# Swapping side chains on a minibinder for shikimate kinase

The surface covered by the binder lay near the C-terminus of shikimate kinase from a Chthonomonadales bacterium. It consisted of an exposed β-strand, the helix beside it and the neighbouring loops.

Target sequence: MVHSLTPNLILIGFMGTGKSTIGRLCARALRFRFADTDALIERRTRRTVSAIFSEEGEPEFRRLEAQAVNDLAMRANVVIATGGGAVLNPANASVLQASGVLIWLRVEPEEILRRCGTRESRPLLAGAAEPLDRIREMLTAREPYYRAAADACVITTGARREDAAAAVLEAYHGLASQWPHLPGRRSS

Starting minibinder sequence: NSESGVEMKERAVREVGDALEVVYDVKNEKGDEIEVRVREVDEDTLVVIMKPKPGMAGDVVKRVAEENPDFQLVRIEVAQDGEMQAIFKRKEKQ

Modelled complex:
């Protein structure tokens, strides 16, 4: 049997895991285009994600996010970096899974804190008495969704971006050799 | 004829805990060589363990799938040190 389609590469995971940086490196290596769901939303609305949340609320942002996911998933030969909450919506996860292989980039909470720092632009961390515990709480809530959606998990803690991209590419090619037959998937 | 792009040569068979593990020396056409371990965790689960050099993971996964047609790839895990585990599960009957 010969499959005629190459799966897209979709990167999922929490904020601060390097989805865009690693995604661009992977796109270059695959000769794919690169797209980011948050960047597409911002380009279409001419507003930042933060402004949309504060001015329109989360339900409007999630509606725009679902539109971006649908549009990008229809493209071929693309690496898609998704916002950290995109696959919490089961419809988004299902659409992305039909488009290609999902790879979860995982970074240990301590490194997320280092990458995000104690910045005021990150309200969940700004001035918090226990910012690491807050990150762990958020990850604990989200990880079941990432695990259910993903075809692979790549731990990138401490890795140079080039090494992380190489690991993602190896996982991608392993999955792609069997695509579209990836029966371990779950819709949550 | 398999077109996986790798030659897999059995080096050893050993027990790892309760699991049987076959160790292969795997070489591609460029002369890159890695160790690949195929561990039978139970009768329905094979785990392929390797630190792939660029371009080798896809070839190894394809070769293992061809050699084990009753099994299918369900998940890949890559550890911090670059070690990859490709998890195969026996296909359901019928």
């Amino acid at each position: 049997m010969v499959h005629s389609l190459t799966p897209n590469l979709i990167l999922i995971g929490f904020m601060g895991t390097g989805k865009s940086t690693i995604g661009r490196l992977c796109a270059r290596a695959l000769r794919f285009r690169f797209a980011d769901t948050d960047a597409l939303i911002e380009r279409r609305t001419r507003r930042t994600v933060s402004a949309i949340f504060s001015e329109e609320g989360e339900p409007e942002f999630r509606r725009l996010e679902a539109q971006a996911v649908n549009d990008l998933a229809m493209r071929a030969n693309v690496v898609i970096a998704t916002g950290g909450g995109a696959v919490l919506n089961p419809a988004n996860a299902s659409v992305l899974q039909a488009s290609g292989v999902l790879i979860w980039l995982r970074v240990e909470p301590e490194e997320i804190l280092r990458r995000c720092g104690t910045r005021e632009s990150r309200p969940l961390l700004a001035g918090a008495a226990e910012p690491l515990d807050r990150i762990r709480e958020m990850l604990t809530a989200r990880e079941p969704y990432y695990r259910a959606a993903a075809d692979a998990c790549v731990i990138t803690t401490g890795a140079r971006r080039e090494d992380a991209a190489a690991a993602v590419l190896e996982a991608y090619h392993g999955l792609a050799s069997q695509w579209p037959h990836l029966p371990g998937r779950r819709s949550s | 004829n398999s077109e996986s792009g790798v030659e897999m040569k059995e080096r050893a068979v050993r027990e790892v805990g309760d699991a049987l593990e076959v160790v292969y020396d795997v070489k591609n056409e460029k002369g890159d060589e890695i160790e690949v371990r195929v561990r039978e965790v139970d009768e329905d689960t094979l785990v392929v363990i390797m630190k792939p050099k660029p371009g080798m993971a896809g070839d190894v996964v394809k070769r293992v799938a061809e050699e084990n047609p009753d099994f299918q790839l369900v998940r890949i895990e890559v550890a911090q040190d670059g070690e990859m585990q490709a998890i195969f599960k026996r296909k359901e009957k019928q």

In the starting design, binder strand 5 paired with the target's strand through backbone hydrogen bonds, from I76 to D151 and C153 and from V78 to C153 and I155. Binder helix 1 and the loop before it lay against the target's helix, from E170 to Q178. The binder had 94 residues, so every residue numbered above that belongs to the target.

All structures and binding outcomes here were predicted by computer, and none was measured. Each mutant carried one swap and was compared with the reference, the best design up to that point.

## M to Q at position 56

M56, in binder helix 1, only grazed the target's E170. With Q in its place, computed binding went up, and this mutant became the reference. Q56 grazed E170 too, while packing on target P183 passed from binder Q72 to V74. A polar side chain may suit this marginal position, but the contacts did not clearly explain the gain.

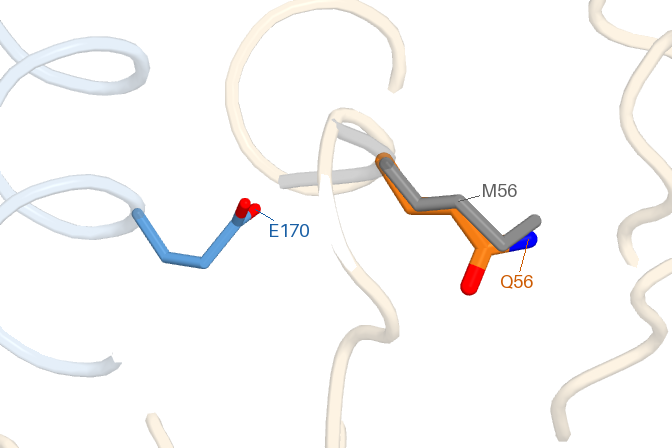
M to Q at position 56 beside target E170, with the old side chain gray, the new one orange and target residues blue. In every panel, a dashed line is a polar contact in that particular model; the description keeps to bonds found in a majority of the models.

## Q to E at position 72

In the reference, Q72 of binder strand 5 hydrogen-bonded to the backbone of target H181. Predicted affinity decreased sharply with E. The new residue packed on P183 without that bond, and binder V74 shifted from P183 to G184. A carboxylate cannot donate a hydrogen bond as an amide can, which may account for the loss.

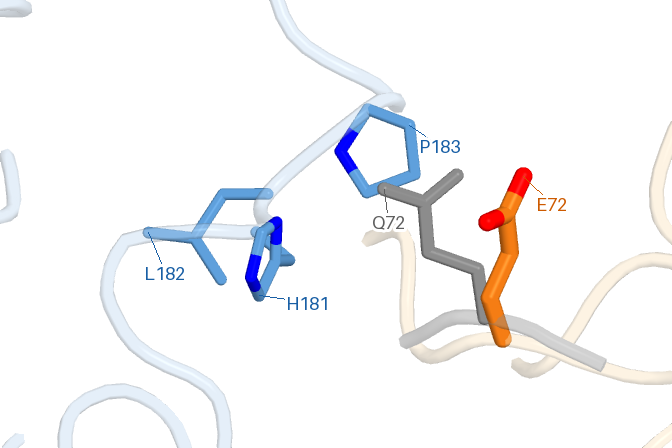
Q to E at position 72, with target H181, L182 and P183.

## A to I at position 57

A57, in helix 1, packed on target E170 and hydrogen-bonded to it through the backbone. The swap to I sent computed binding far down. I57 kept both contacts, but binder P52 lost its packing on E170, and M84 its packing on A171. The larger side chain probably pushed the surrounding surfaces apart.

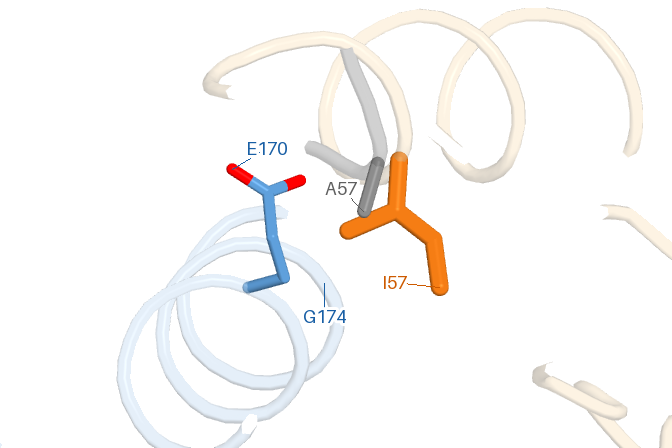
A to I at position 57, with target E170 and G174.

## L to F at position 73

L73, in strand 5, rested on L175 and Q178 of the target's helix. With F, predicted affinity decreased steeply. No reliable pose emerged, so there were no new contacts to read. A rigid aromatic ring may not fit where leucine did.

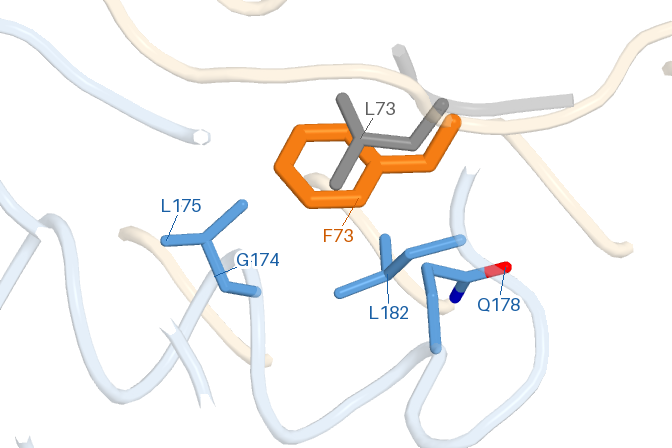
L to F at position 73, overlaid on the earlier design's pose, with target G174, L175, Q178 and L182.

## G to K at position 55

G55, in the loop before helix 1, made a backbone hydrogen bond to target E170. Computed binding went down a long way with K, and the complex could not be modelled with confidence. Although lysine offered an opposite charge to E170, the loop may have needed glycine's small size or backbone freedom.

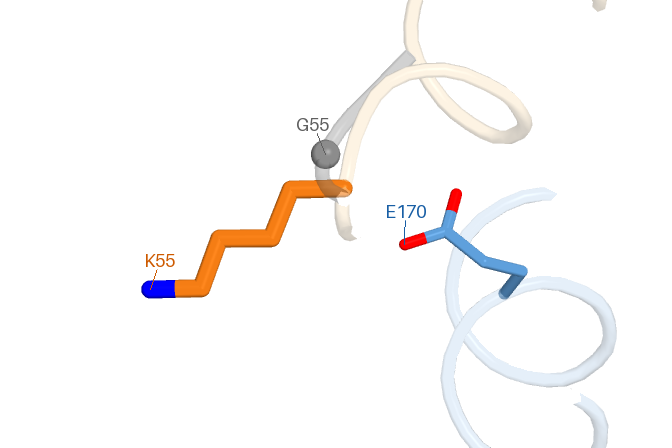
G to K at position 55, overlaid on the earlier design's pose, with target E170.

## R to K at position 75

R75, in strand 5, hydrogen-bonded to the backbone of target R147 and A150. The swap to K brought a large decrease in predicted affinity and left the pose uncertain. Lysine kept a positive charge near R147 but lacked arginine's broad, flat guanidinium group, which may have offset that repulsion.

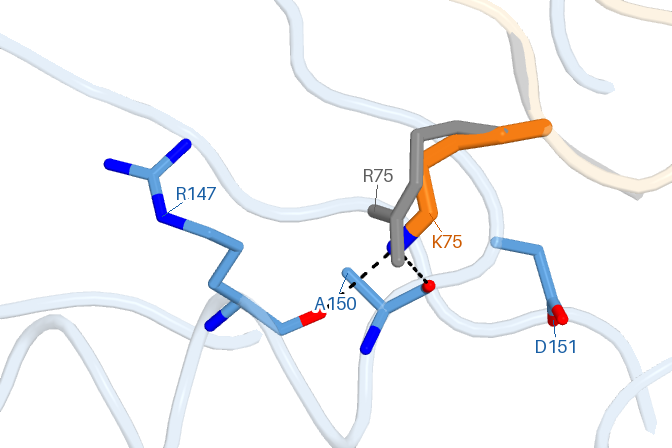
R to K at position 75, with target R147, A150 and D151.

## A to L at position 65

A65, in helix 1, made only slight contact with target Q178. Computed binding went down with L. The leucine packed on Q178 and binder K62 gained contact with S177, but V61 came off G174. The added bulk may have traded a close fit between the helices for less useful contacts.

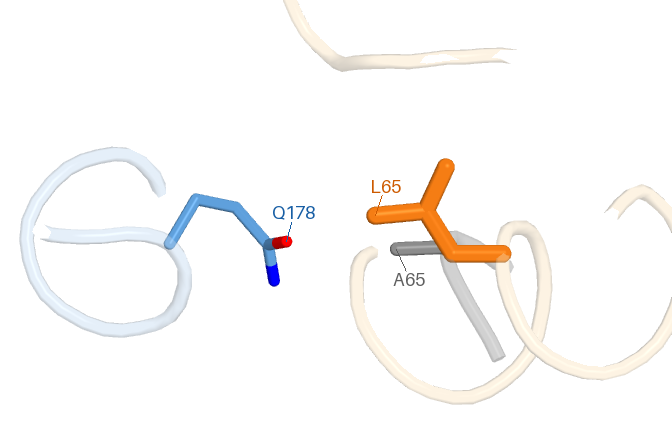
A to L at position 65, with target Q178.

## R to F at position 75

The reference still had R75, bonded to the backbone of target R147 and A150. With F, predicted affinity increased greatly, and this mutant became the reference, carrying Q56 with it. F75 packed along A150, D151, A152 and C153, and binder Q72 regained its packing on P183. The ring probably helped by covering this stretch while removing the like charge beside R147, which lysine had retained.

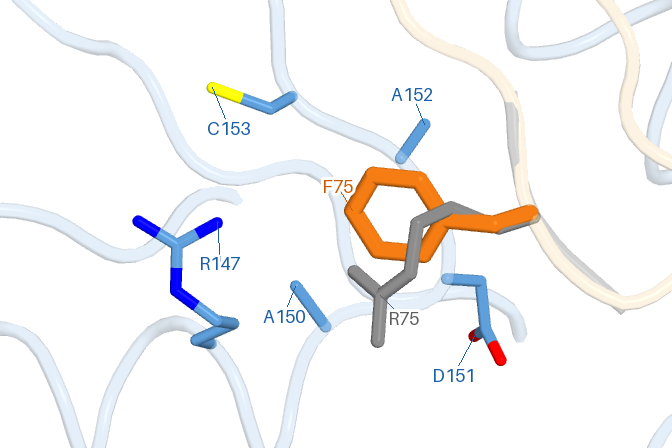
R to F at position 75, with target R147, A150, D151, A152 and C153.

## D to N at position 44

D44 sat in a binder loop with no consistent target contact. Swapping it for N left computed binding essentially unchanged. N44 also stayed clear of the target, so the lost charge presumably mattered little, and D was kept.

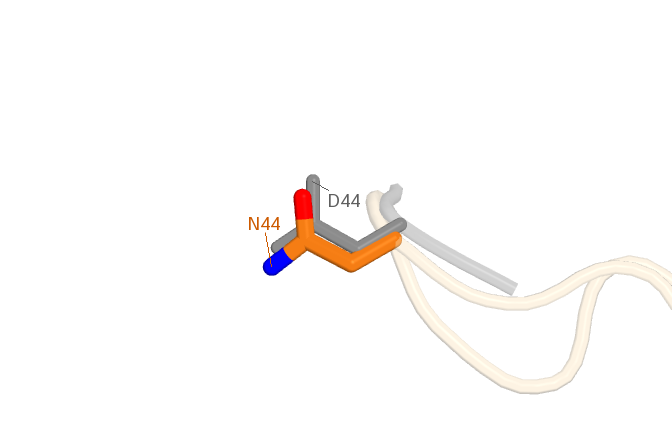
D to N at position 44, with no target residue near enough to draw.

## G to R at position 58

G58, in helix 1, brushed target H173, G174 and S177. Predicted affinity held about level with R, and the reference stood. R58 packed on H173, while binder Q72 lost its packing on P183. The site apparently had room for a long side chain but offered no net reward.

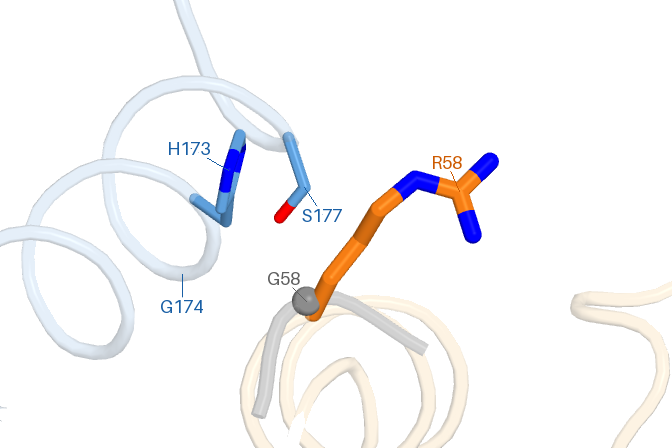
G to R at position 58, with target H173, G174 and S177.

## M to L at position 84

M84, in binder strand 6, packed on target E170 and A171. With L, computed binding hardly moved, and M was retained. L84 reached only E170, which suggested that this contact with A171 was dispensable by itself.

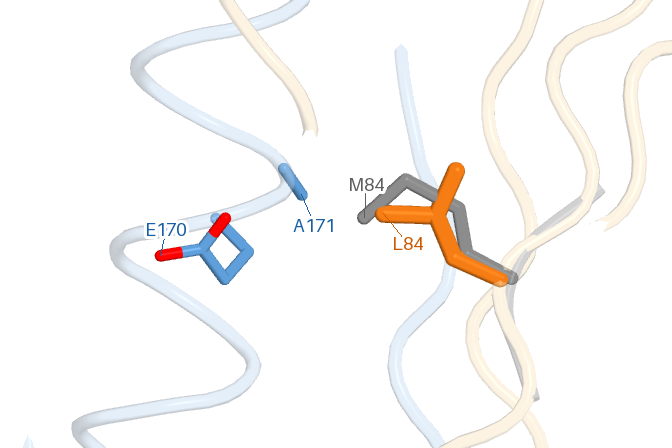
M to L at position 84, with target E170 and A171.

## F to W at position 75

F75 lay along the target from A150 to C153. The swap to W made little difference to predicted affinity, so F stayed. W75 kept those contacts and added R147, while binder Q72 came off P183. Either aromatic side chain seemed able to supply a flat, uncharged surface.

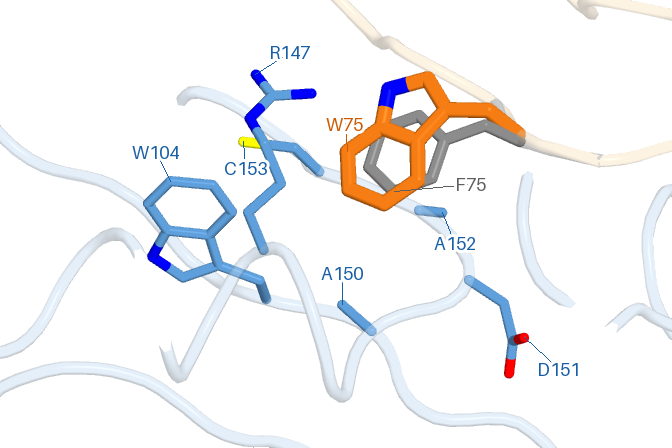
F to W at position 75, with target W104, R147, A150, D151, A152 and C153.

## A to K at position 57

A57 still held target E170 through packing and a backbone hydrogen bond. Computed binding went down heavily with K. K57 lost the bond and merely skimmed E170 and H173, while binder V61 left Q178 and Q72 left P183. As with isoleucine, size was the likely problem, and an opposite charge did not compensate.

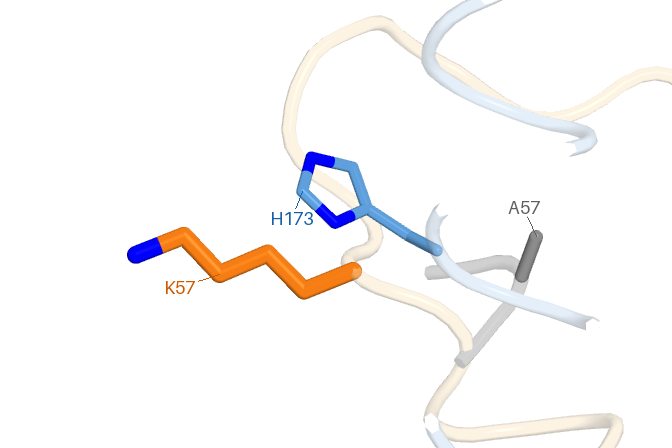
A to K at position 57, with the old binder overlaid on the new pose and target H173 drawn.

## V to T at position 78

V78, in strand 5, paired with the backbone of target C153 and I155 and packed on V154. A large decrease in predicted affinity followed the swap to T. All those contacts survived, so they did not explain the outcome. Threonine has nearly valine's shape but replaces a methyl with a hydroxyl, which may have been costly to bury against V154.

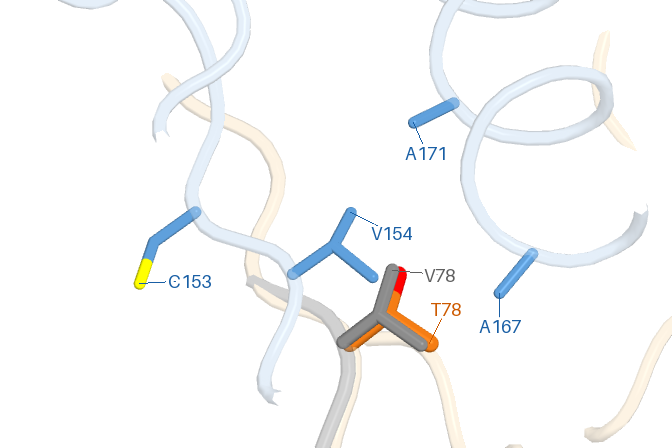
V to T at position 78, with target C153, V154, A167 and A171.

## K to D at position 53

K53, in a binder loop, just reached target E170. Computed binding stayed about the same with D, and the swap was not kept. D53 remained as peripheral as K53, and binder Q56 gained a backbone hydrogen bond to E170. Charge seemed unimportant at this edge.

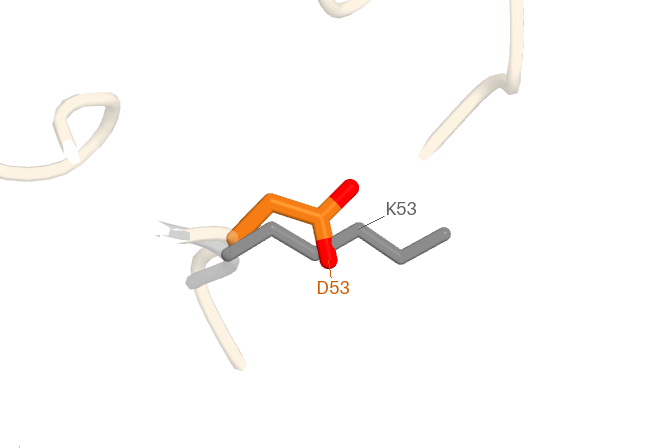
K to D at position 53, with no target residue near enough to draw.

## L to Y at position 73

L73 still packed against target L175 and Q178. With Y, predicted affinity decreased markedly, and no dependable pose was found. Since F had fared similarly, the ring was a likelier cause than the hydroxyl.

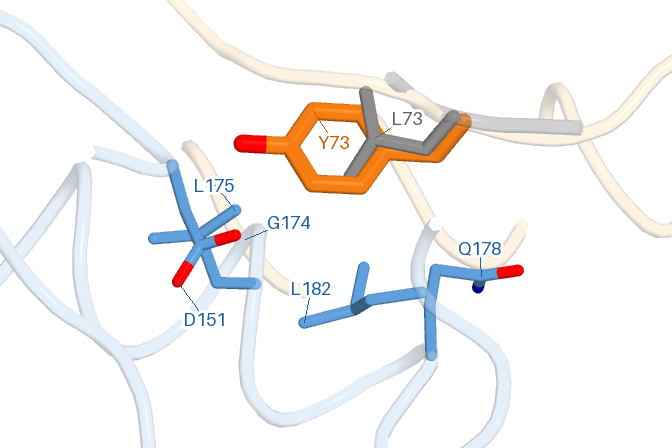
L to Y at position 73, overlaid on the earlier design's pose, with target D151, G174, L175, Q178 and L182.

## The final design

The best design carried two swaps, M to Q at position 56 and R to F at position 75. Its computed binding was far above that of the start, and its interface was predicted with confidence.

Final sequence: NSESGVEMKERAVREVGDALEVVYDVKNEKGDEIEVRVREVDEDTLVVIMKPKPGQAGDVVKRVAEENPDFQLVFIEVAQDGEMQAIFKRKEKQ

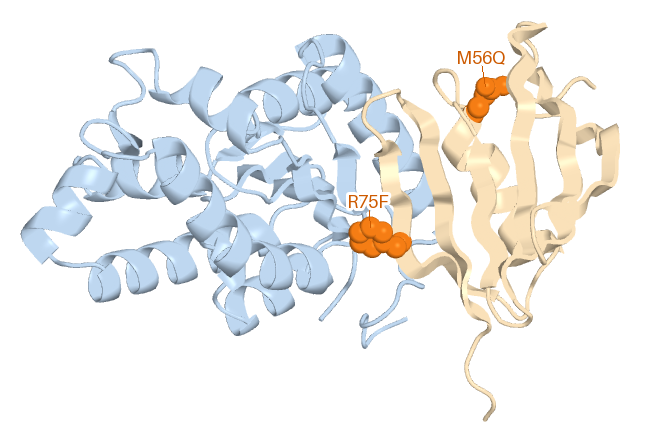
The whole final complex, with the target pale blue, the binder pale orange and side chains that differ from the start as orange spheres.

## What this target wants from a binder

The predictions favored a binder strand paired with target D151 to I155 through positions 76 and 78, with nonpolar V rather than T at 78. Beside it, position 75 did best with an aromatic side chain, F or W, lying along target A150 to C153. Positive charge there, near R147, was disfavored.

Against the target's helix, the predictions favored a close fit: G at binder position 55 and A at 57 next to E170, A at 65 by Q178, and L at 73 on L175 and Q178. Larger side chains at these positions were the main thing to avoid, even lysines placed near E170. Q was preferred to M at 56 and to E at 72, while positions 44, 53, 58 and 84 tolerated the one swap tried at each.